Researcher: The target is an antitoxin Xre-like helix-turn-helix domain-containing protein from Idiomarinaceae, possibly one domain of it: MSYALSVNPIVFKERNNAYTLNDDQVAVSRFKRILEEWGVQPALWANILVGISIQTIEAPEQKLDQRLTPDQRERLFLVASYDDALKALFLQEQHRREWIQNKHQSLDGYSPLDILTCGSLLAMDELNDYLQRIIRS

The starting design is an 88-residue minibinder: SLIPYFRAFLKSPAALNMRAVFDAMVAALEAYKAEKSPENKRQYREILEQLLIAFLKARRAAKRNGEGNGGISETDQDKVTQQIMSVV

Folding the sequences together gives this model.
Amino acid sequence: MSYALSVNPIVFKERNNAYTLNDDQVAVSRFKRILEEWGVQPALWANILVGISIQTIEAPEQKLDQRLTPDQRERLFLVASYDDALKALFLQEQHRREWIQNKHQSLDGYSPLDILTCGSLLAMDELNDYLQRIIRS
Amino acid sequence: SLIPYFRAFLKSPAALNMRAVFDAMVAALEAYKAEKSPENKRQYREILEQLLIAFLKARRAAKRNGEGNGGISETDQDKVTQQIMSVV
């Protein structure tokens, strides 16, 4: 009948207001390193961090000159969350890379990389919900 | 199958809390093998999720206590996780 909010608007605004440009630059650098560890081609990075060029992702400390949008920060948070979940699940880097890139029946035959690169923040949030349910820690 | 990978791990101190979940998993697997219904498959998936949670908790507890992996290599631990994740 009516919606139940999954996001507290006050907490969301407070989190986003606390980010500085330097915080955003550091978060983009972490995103790059995570994707490199997962073996994700640079050509796909801008499909995940929508609205930021590959060139800026390569060197955020020099090229990111505006604060990120709340959508972009959420994408960075979700990727960091996947990294934490995968490190809890798989001890070996190669197995984390394989899981990110391979198709899974549990994900309707899609890979996590398909989900990350499709452009939908909702899809990325659904993947996070799946991983958080599995690890319940 | 998951059973051979779990046997050595279940003998370690880190796995003491997993035994009941493991026994429930074996029972759910036997039920699913005897009758491959959607309900038995769902129950098997649910107990595998519980087993993975217990496995990860036992791994964290072993690390916190300095007990190591109980003789189970990182590769073998990841094989357990891979097989559970292929179902859940």

Where do they meet?

Modeller: None of these binders has been made or tested, so every structure and binding effect is a prediction. The target residues involved run from Ala88 upward; Val88 and all lower numbers are the binder's.

Binder helix 3 sets Leu52 against target Ile134 and Leu56 against Leu89, while Glu49 forms a salt bridge with Arg133. On helix 4, Met85 nestles among target Leu89, Trp99, Tyr130 and Ile134, and Asp78 hydrogen-bonds to His95 and the backbone of Leu91 and Gln92.

Researcher: What comes of the first trial, aspartate in place of Ala20 and histidine in place of Ser86?

Modeller: The modelled interaction gets stronger, making this the working design. Ser86 only grazes target Ser106, whereas His86 hydrogen-bonds to His104 and, through its backbone, to Gln105 and Ser106. Position 20, on helix 2, has no lasting contact. Engaging this target loop may help, but other contacts shift too, and neither mutation is tried alone.

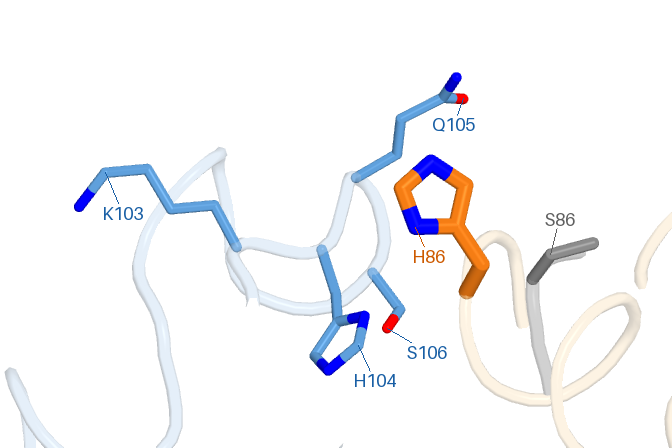
Histidine in place of Ser86 near target His104, Gln105 and Ser106, with the old side chain gray, the new orange and target residues blue. Here and below, any dashes link polar atoms that lie close in one sampled model; the text counts only contacts that most of the models share.

Researcher: What about tryptophan in place of Thr81 and glutamine in place of His86?

Modeller: That variant is predicted to bind far worse. In the working design Thr81 rests against target Leu89 and Phe90, where a bulky indole may not fit. The variant cannot be placed reliably, so neither that idea nor the fate of the His86 bonds can be checked.

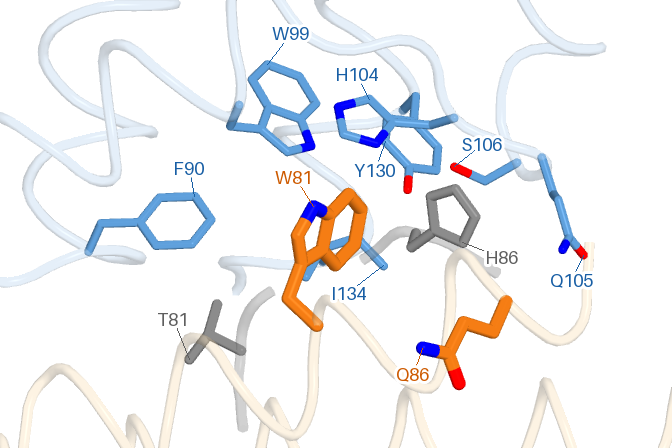
Tryptophan in place of Thr81 and glutamine in place of His86, overlaid on the earlier pose near target Phe90, Trp99 and His104.

Researcher: And asparagine in place of Thr75, with tryptophan in place of Met85?

Modeller: The predicted effect is strongly negative. Trp85 keeps methionine's hydrophobic partners and reaches target His104, but neighbouring His86 loses its hold on His104 and its backbone bond to Gln105. The larger ring may crowd that loop. Asn75 also gives up threonine's hydrogen bond to target Gln92, so the cause may be shared.

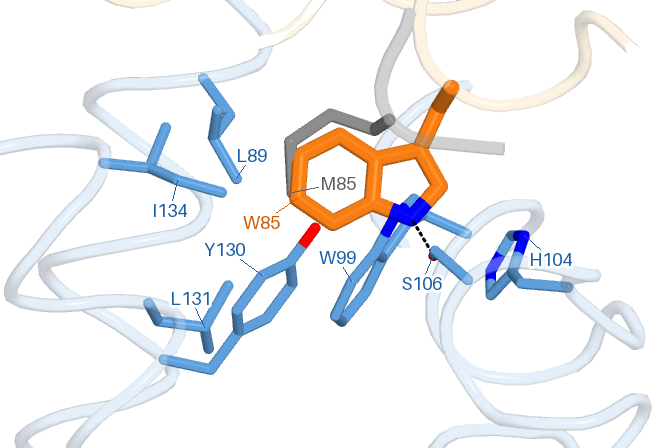
Tryptophan in place of Met85, among target Leu89, Trp99, His104, Tyr130 and Ile134.

Researcher: How does glutamate in place of Pro4 fare, with leucine in place of Gln82?

Modeller: The binder is predicted to bind more tightly, and both mutations join the working design. Gln82 touches target Phe90 and hydrogen-bonds to Glu98; leucine trades that bond for packing across Phe90, His95, Glu98 and Trp99. Covering this aromatic patch plausibly helps, although Glu4, off the interface, could contribute through helix 1.

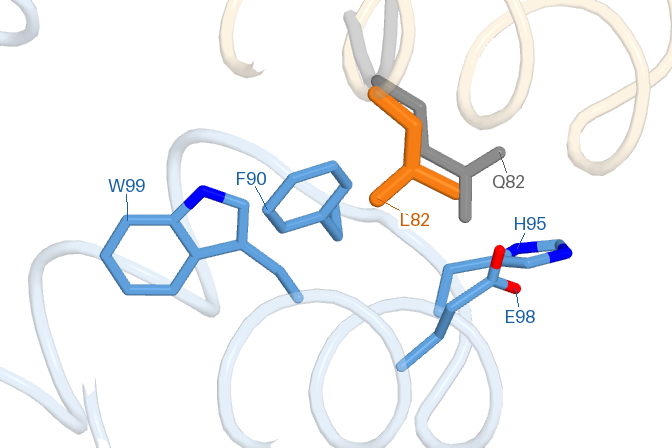
Leucine in place of Gln82, beside target Phe90, His95, Glu98 and Trp99.

Researcher: What follows from lysine in place of Gln43 and aspartate in place of Thr75?

Modeller: Predicted binding is about the same, so neither is kept. Asp75 still leans on target His95 and hydrogen-bonds to it instead of Gln92, apparently an even exchange. Position 43 has no stable partner on the target.

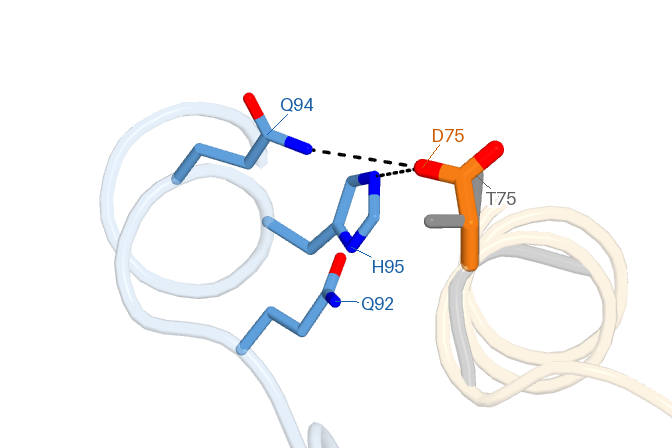
Aspartate in place of Thr75, near target Gln92, Gln94 and His95.

Researcher: And isoleucine in place of Leu29, with leucine in place of Ala31?

Modeller: This design is predicted to bind better, and both are carried forward. Neither helix 2 position engages the target before or after. Elsewhere Leu56 gains target Ile135, while Thr75 and Gln77 lose some packing. The helices may settle differently, but the contacts do not really explain the gain.

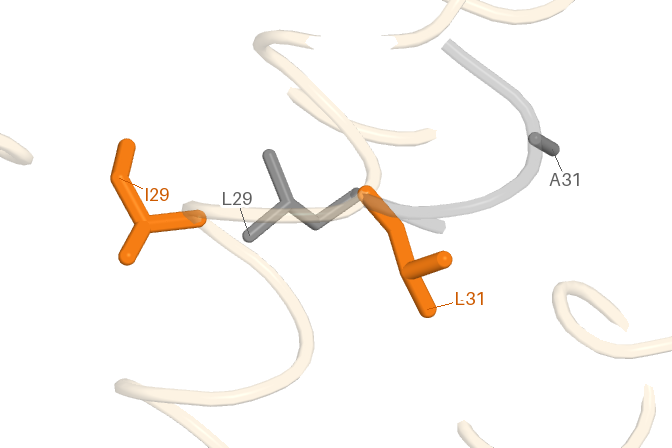
Isoleucine in place of Leu29 and leucine in place of Ala31, with the old binder overlaid on the new pose and no target residue near enough to draw.

Researcher: What happens with valine in place of Arg60 and tyrosine in place of Asp78?

Modeller: The modelled interaction gets much weaker. Tyr78 still touches target Phe90 and His95 but makes none of aspartate's hydrogen bonds. Val60 loses arginine's bond to the Ile135 backbone, and Glu49, Leu52 and Ile53 stop packing against Ile134. Both helices lose contacts, so either mutation could be responsible.

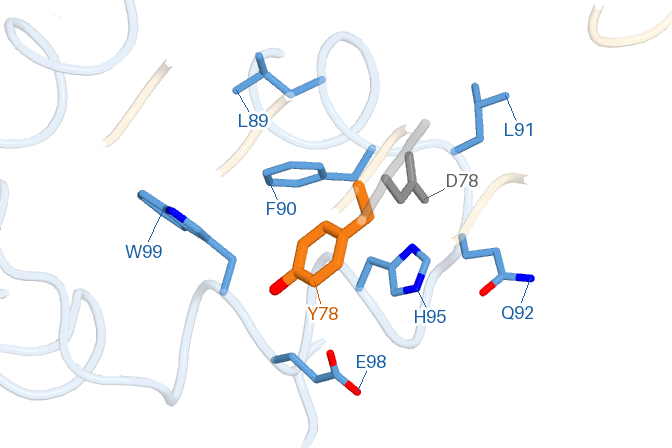
Tyrosine in place of Asp78, beside target Phe90, Leu91, Gln92 and His95.

Researcher: How about alanine in place of Leu52 and leucine in place of Asp78?

Modeller: The variant is predicted to bind far more weakly, and its position on the target is uncertain. Alanine is probably too short to cover target Ile134 as Leu52 does, and a leucine side chain cannot accept the hydrogen bonds that Asp78 receives.

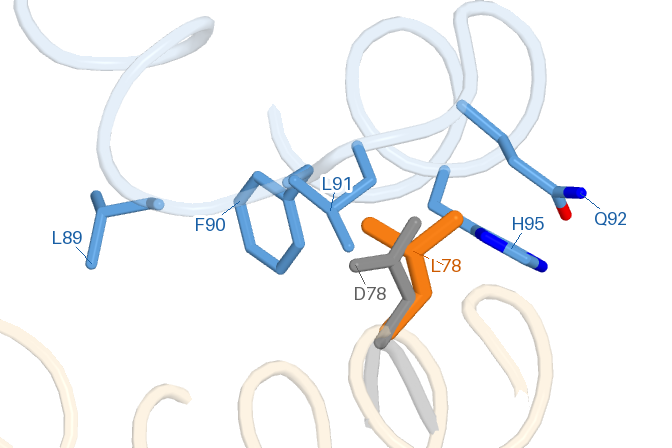
Leucine in place of Asp78, overlaid on the earlier pose near target Leu91, Gln92 and His95.

Researcher: And glutamine in place of Glu74, with glutamate in place of Gln77?

Modeller: The predicted effect is neutral, and the working design stands. Position 74 lies against target Leu91 and Gln92 either way, while Glu77 meets Leu91 more fully than glutamine does. Where the charge sits seems to matter little here.

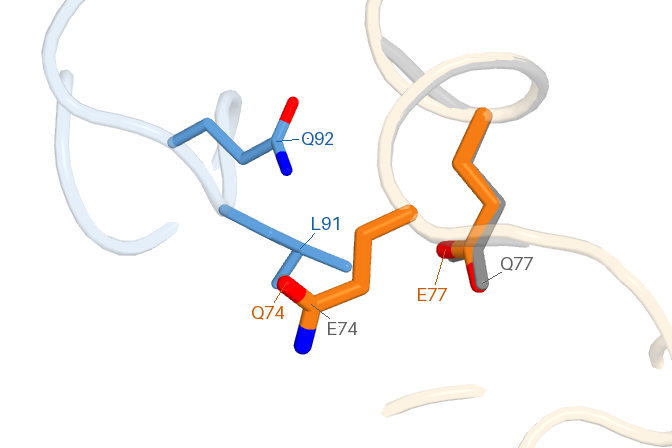
Glutamine in place of Glu74 and glutamate in place of Gln77, beside target Leu91 and Gln92.

Researcher: What does lysine in place of Leu52 do, with alanine in place of Val87?

Modeller: The pair has a large negative predicted effect. Lys52 loses target Ile134, as do Glu49 and Ile53, and Leu56 comes off Leu89. Val87 has only glancing contacts with Gln105 and Ser106 to lose, so the likelier cause is a charge disrupting helix 3's hydrophobic face.

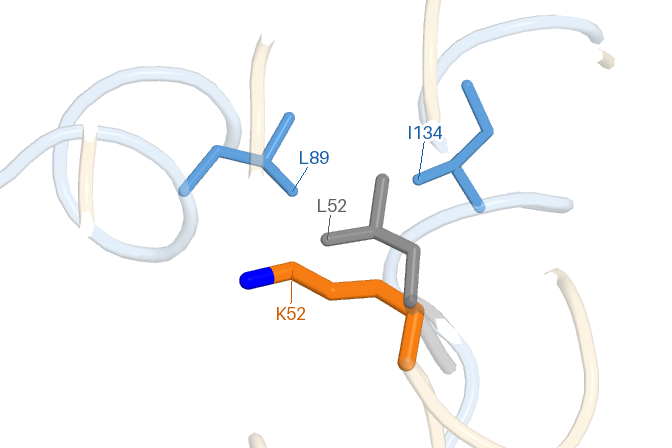
Lysine in place of Leu52, near target Leu89 and Ile134.

Researcher: What about serine in place of both Thr75 and His86?

Modeller: The modelled interaction hardly changes, and neither is adopted. Ser75 loses the bond to target Gln92, but Ser86 keeps the hydrogen bonds to His104, Gln105 and Ser106. In this design, holding that loop apparently does not require histidine, perhaps because much of the bonding uses the backbone.

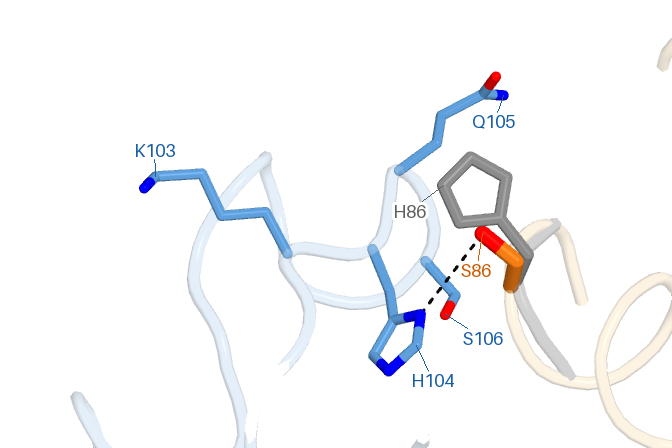
Serine in place of His86, beside target His104, Gln105 and Ser106.

Researcher: And valine in place of Thr75, again with serine in place of His86?

Modeller: Predicted binding stays level, leaving the working design unchanged. Ser86 again holds the loop. Valine lacks threonine's hydroxyl and rests on target His95 without bonding to Gln92, which suggests that bond is dispensable.

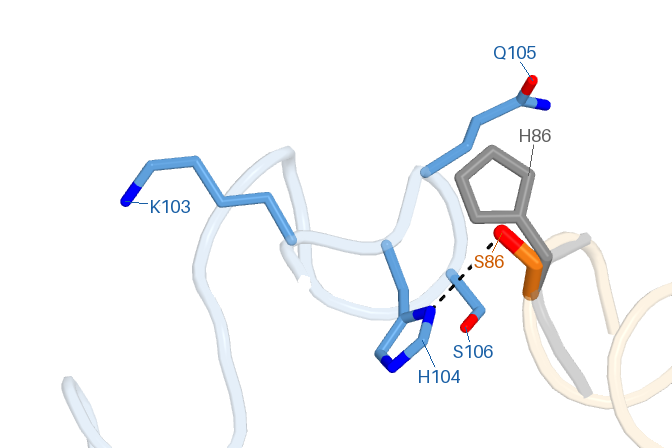
Serine in place of His86, with target Lys103 through Ser106.

Researcher: How do methionine in place of Arg59 and leucine in place of Met85 fare?

Modeller: The variant is predicted to bind about as well, and is not retained. Met59 forfeits arginine's hydrogen bonds to the backbone of target Ala88 and Leu89. Leu85 keeps Leu89, Trp99 and Ile134, and packs against Phe90 instead of Tyr130. A medium-sized hydrophobic residue seems to suit this pocket, though the two effects could offset each other.

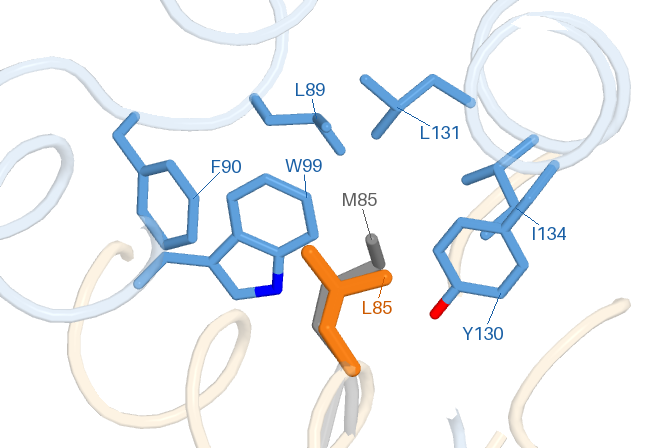
Leucine in place of Met85, among target Leu89, Phe90, Trp99, Tyr130 and Ile134.

Researcher: What of aspartate in place of Glu74 and arginine in place of Leu82?

Modeller: There is no clear predicted effect, so the working design stays. Asp74 keeps glutamate's contacts with target Leu91 and Gln92. Arg82 exchanges leucine's packing against the aromatic patch for a salt bridge to Glu98, which may be a comparable way to use this site.

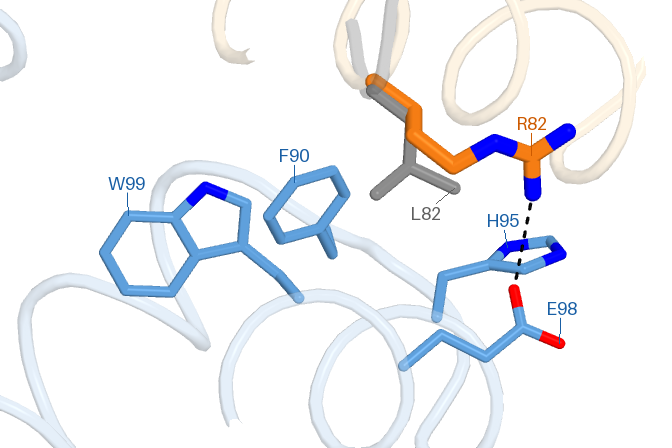
Arginine in place of Leu82, near target Phe90, His95, Glu98 and Trp99.

Researcher: And tyrosine in place of Ile53, with leucine in place of Asp78?

Modeller: This one is predicted to bind much worse, with no dependable placement. Ile53 normally lies against target Ile134 and Arg136, where tyrosine may be too large. Still, this is the third steep decline accompanying the removal of Asp78, which points to its hydrogen bonds without isolating them.

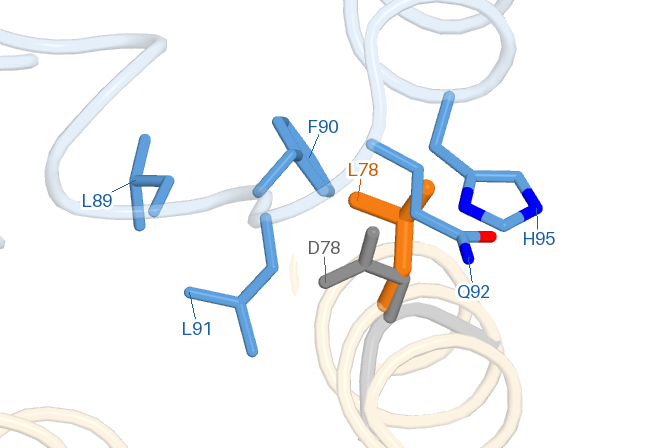
Leucine in place of Asp78, superimposed on the earlier pose beside target Phe90, Leu91, Gln92 and His95.

Researcher: What happens with leucine in place of both Ile53 and Glu74?

Modeller: The modelled interaction is about as strong, and neither is kept. Leu53 retains target Arg136 but not Ile134, which Leu52 also loses. Leu74 preserves the packing against Leu91 and Gln92, and new contacts from Thr75 and Gln77 may compensate for helix 3.

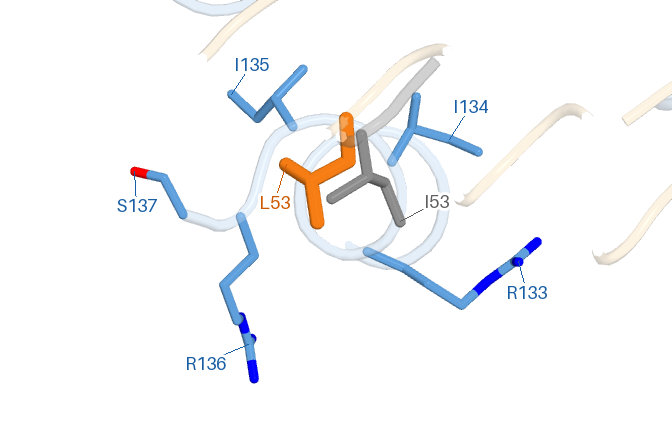
Leucine in place of Ile53, along target Arg133 through Ser137.

Researcher: How about glutamine in place of Arg7 and histidine in place of Asn65?

Modeller: Predicted binding is essentially unchanged, and the working design remains. These positions, on helices 1 and 3, make no persistent contact with the target in either form.

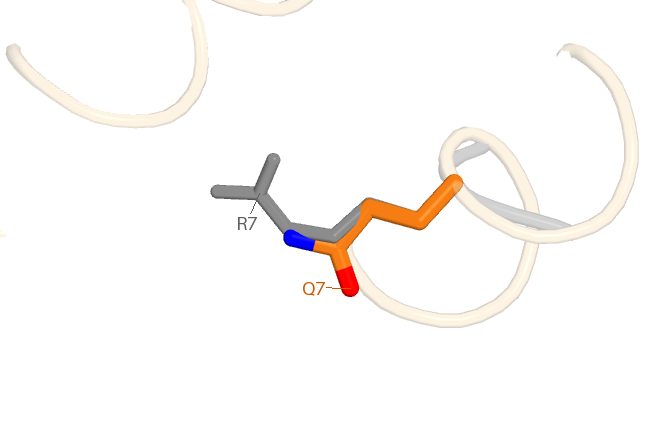
Glutamine in place of Arg7, with no target residue close enough to show.

Researcher: And threonine in place of Glu49, with phenylalanine in place of Leu82?

Modeller: The predicted effect is roughly neutral, so neither is taken up. Thr49 loses the salt bridge to target Arg133. Phe82 keeps Phe90 and Trp99, drops His95, and reaches Glu98, Asn102 and His104. Broader packing may balance the lost charge pair, or both changes may be minor.

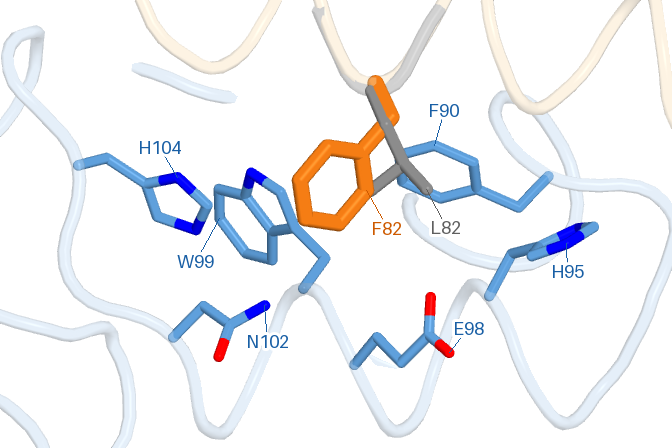
Phenylalanine in place of Leu82, among target Phe90, Glu98, Trp99, Asn102 and His104.

Researcher: Which design is best overall?

Modeller: The working design from the sixth trial, which is predicted to bind far better than the start and has a confidently modelled interface. It carries Glu4, Asp20, Ile29, Leu31, Leu82 and His86: SLIEYFRAFLKSPAALNMRDVFDAMVAAIELYKAEKSPENKRQYREILEQLLIAFLKARRAAKRNGEGNGGISETDQDKVTLQIMHVV

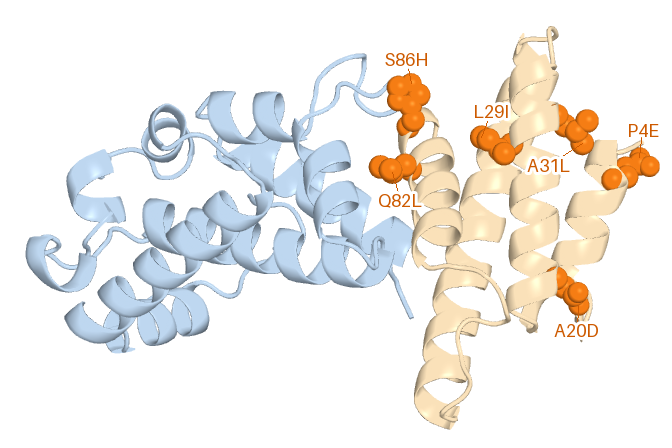
The final complex, with the target pale blue, the binder pale orange and side chains that differ from the start as orange spheres.

Researcher: What does this target want from a binder?

Modeller: The predictions favor two helices covering the target's hydrophobic patch of Leu89, Phe90, Trp99 and Ile134, with hydrogen bonds to the flanking loops. Because mutations come in pairs, each position's role is inferred.

On helix 4, they favor aspartate at 78 to bond with target His95 and the Leu91 and Gln92 backbone, a compact residue such as threonine at 81, and methionine or leucine at 85. Position 82 can pack through leucine or phenylalanine, or pair with Glu98 through arginine. Histidine or serine at 86 holds the His104 loop. On helix 3, they favor hydrophobic side chains at 52, 53 and 56. Positions 74, 75 and 77 tolerate variety, and mutations away from the interface can help.

The predictions argue against replacing Asp78, shrinking or charging Leu52, and putting bulky aromatics at 53, 81 or 85.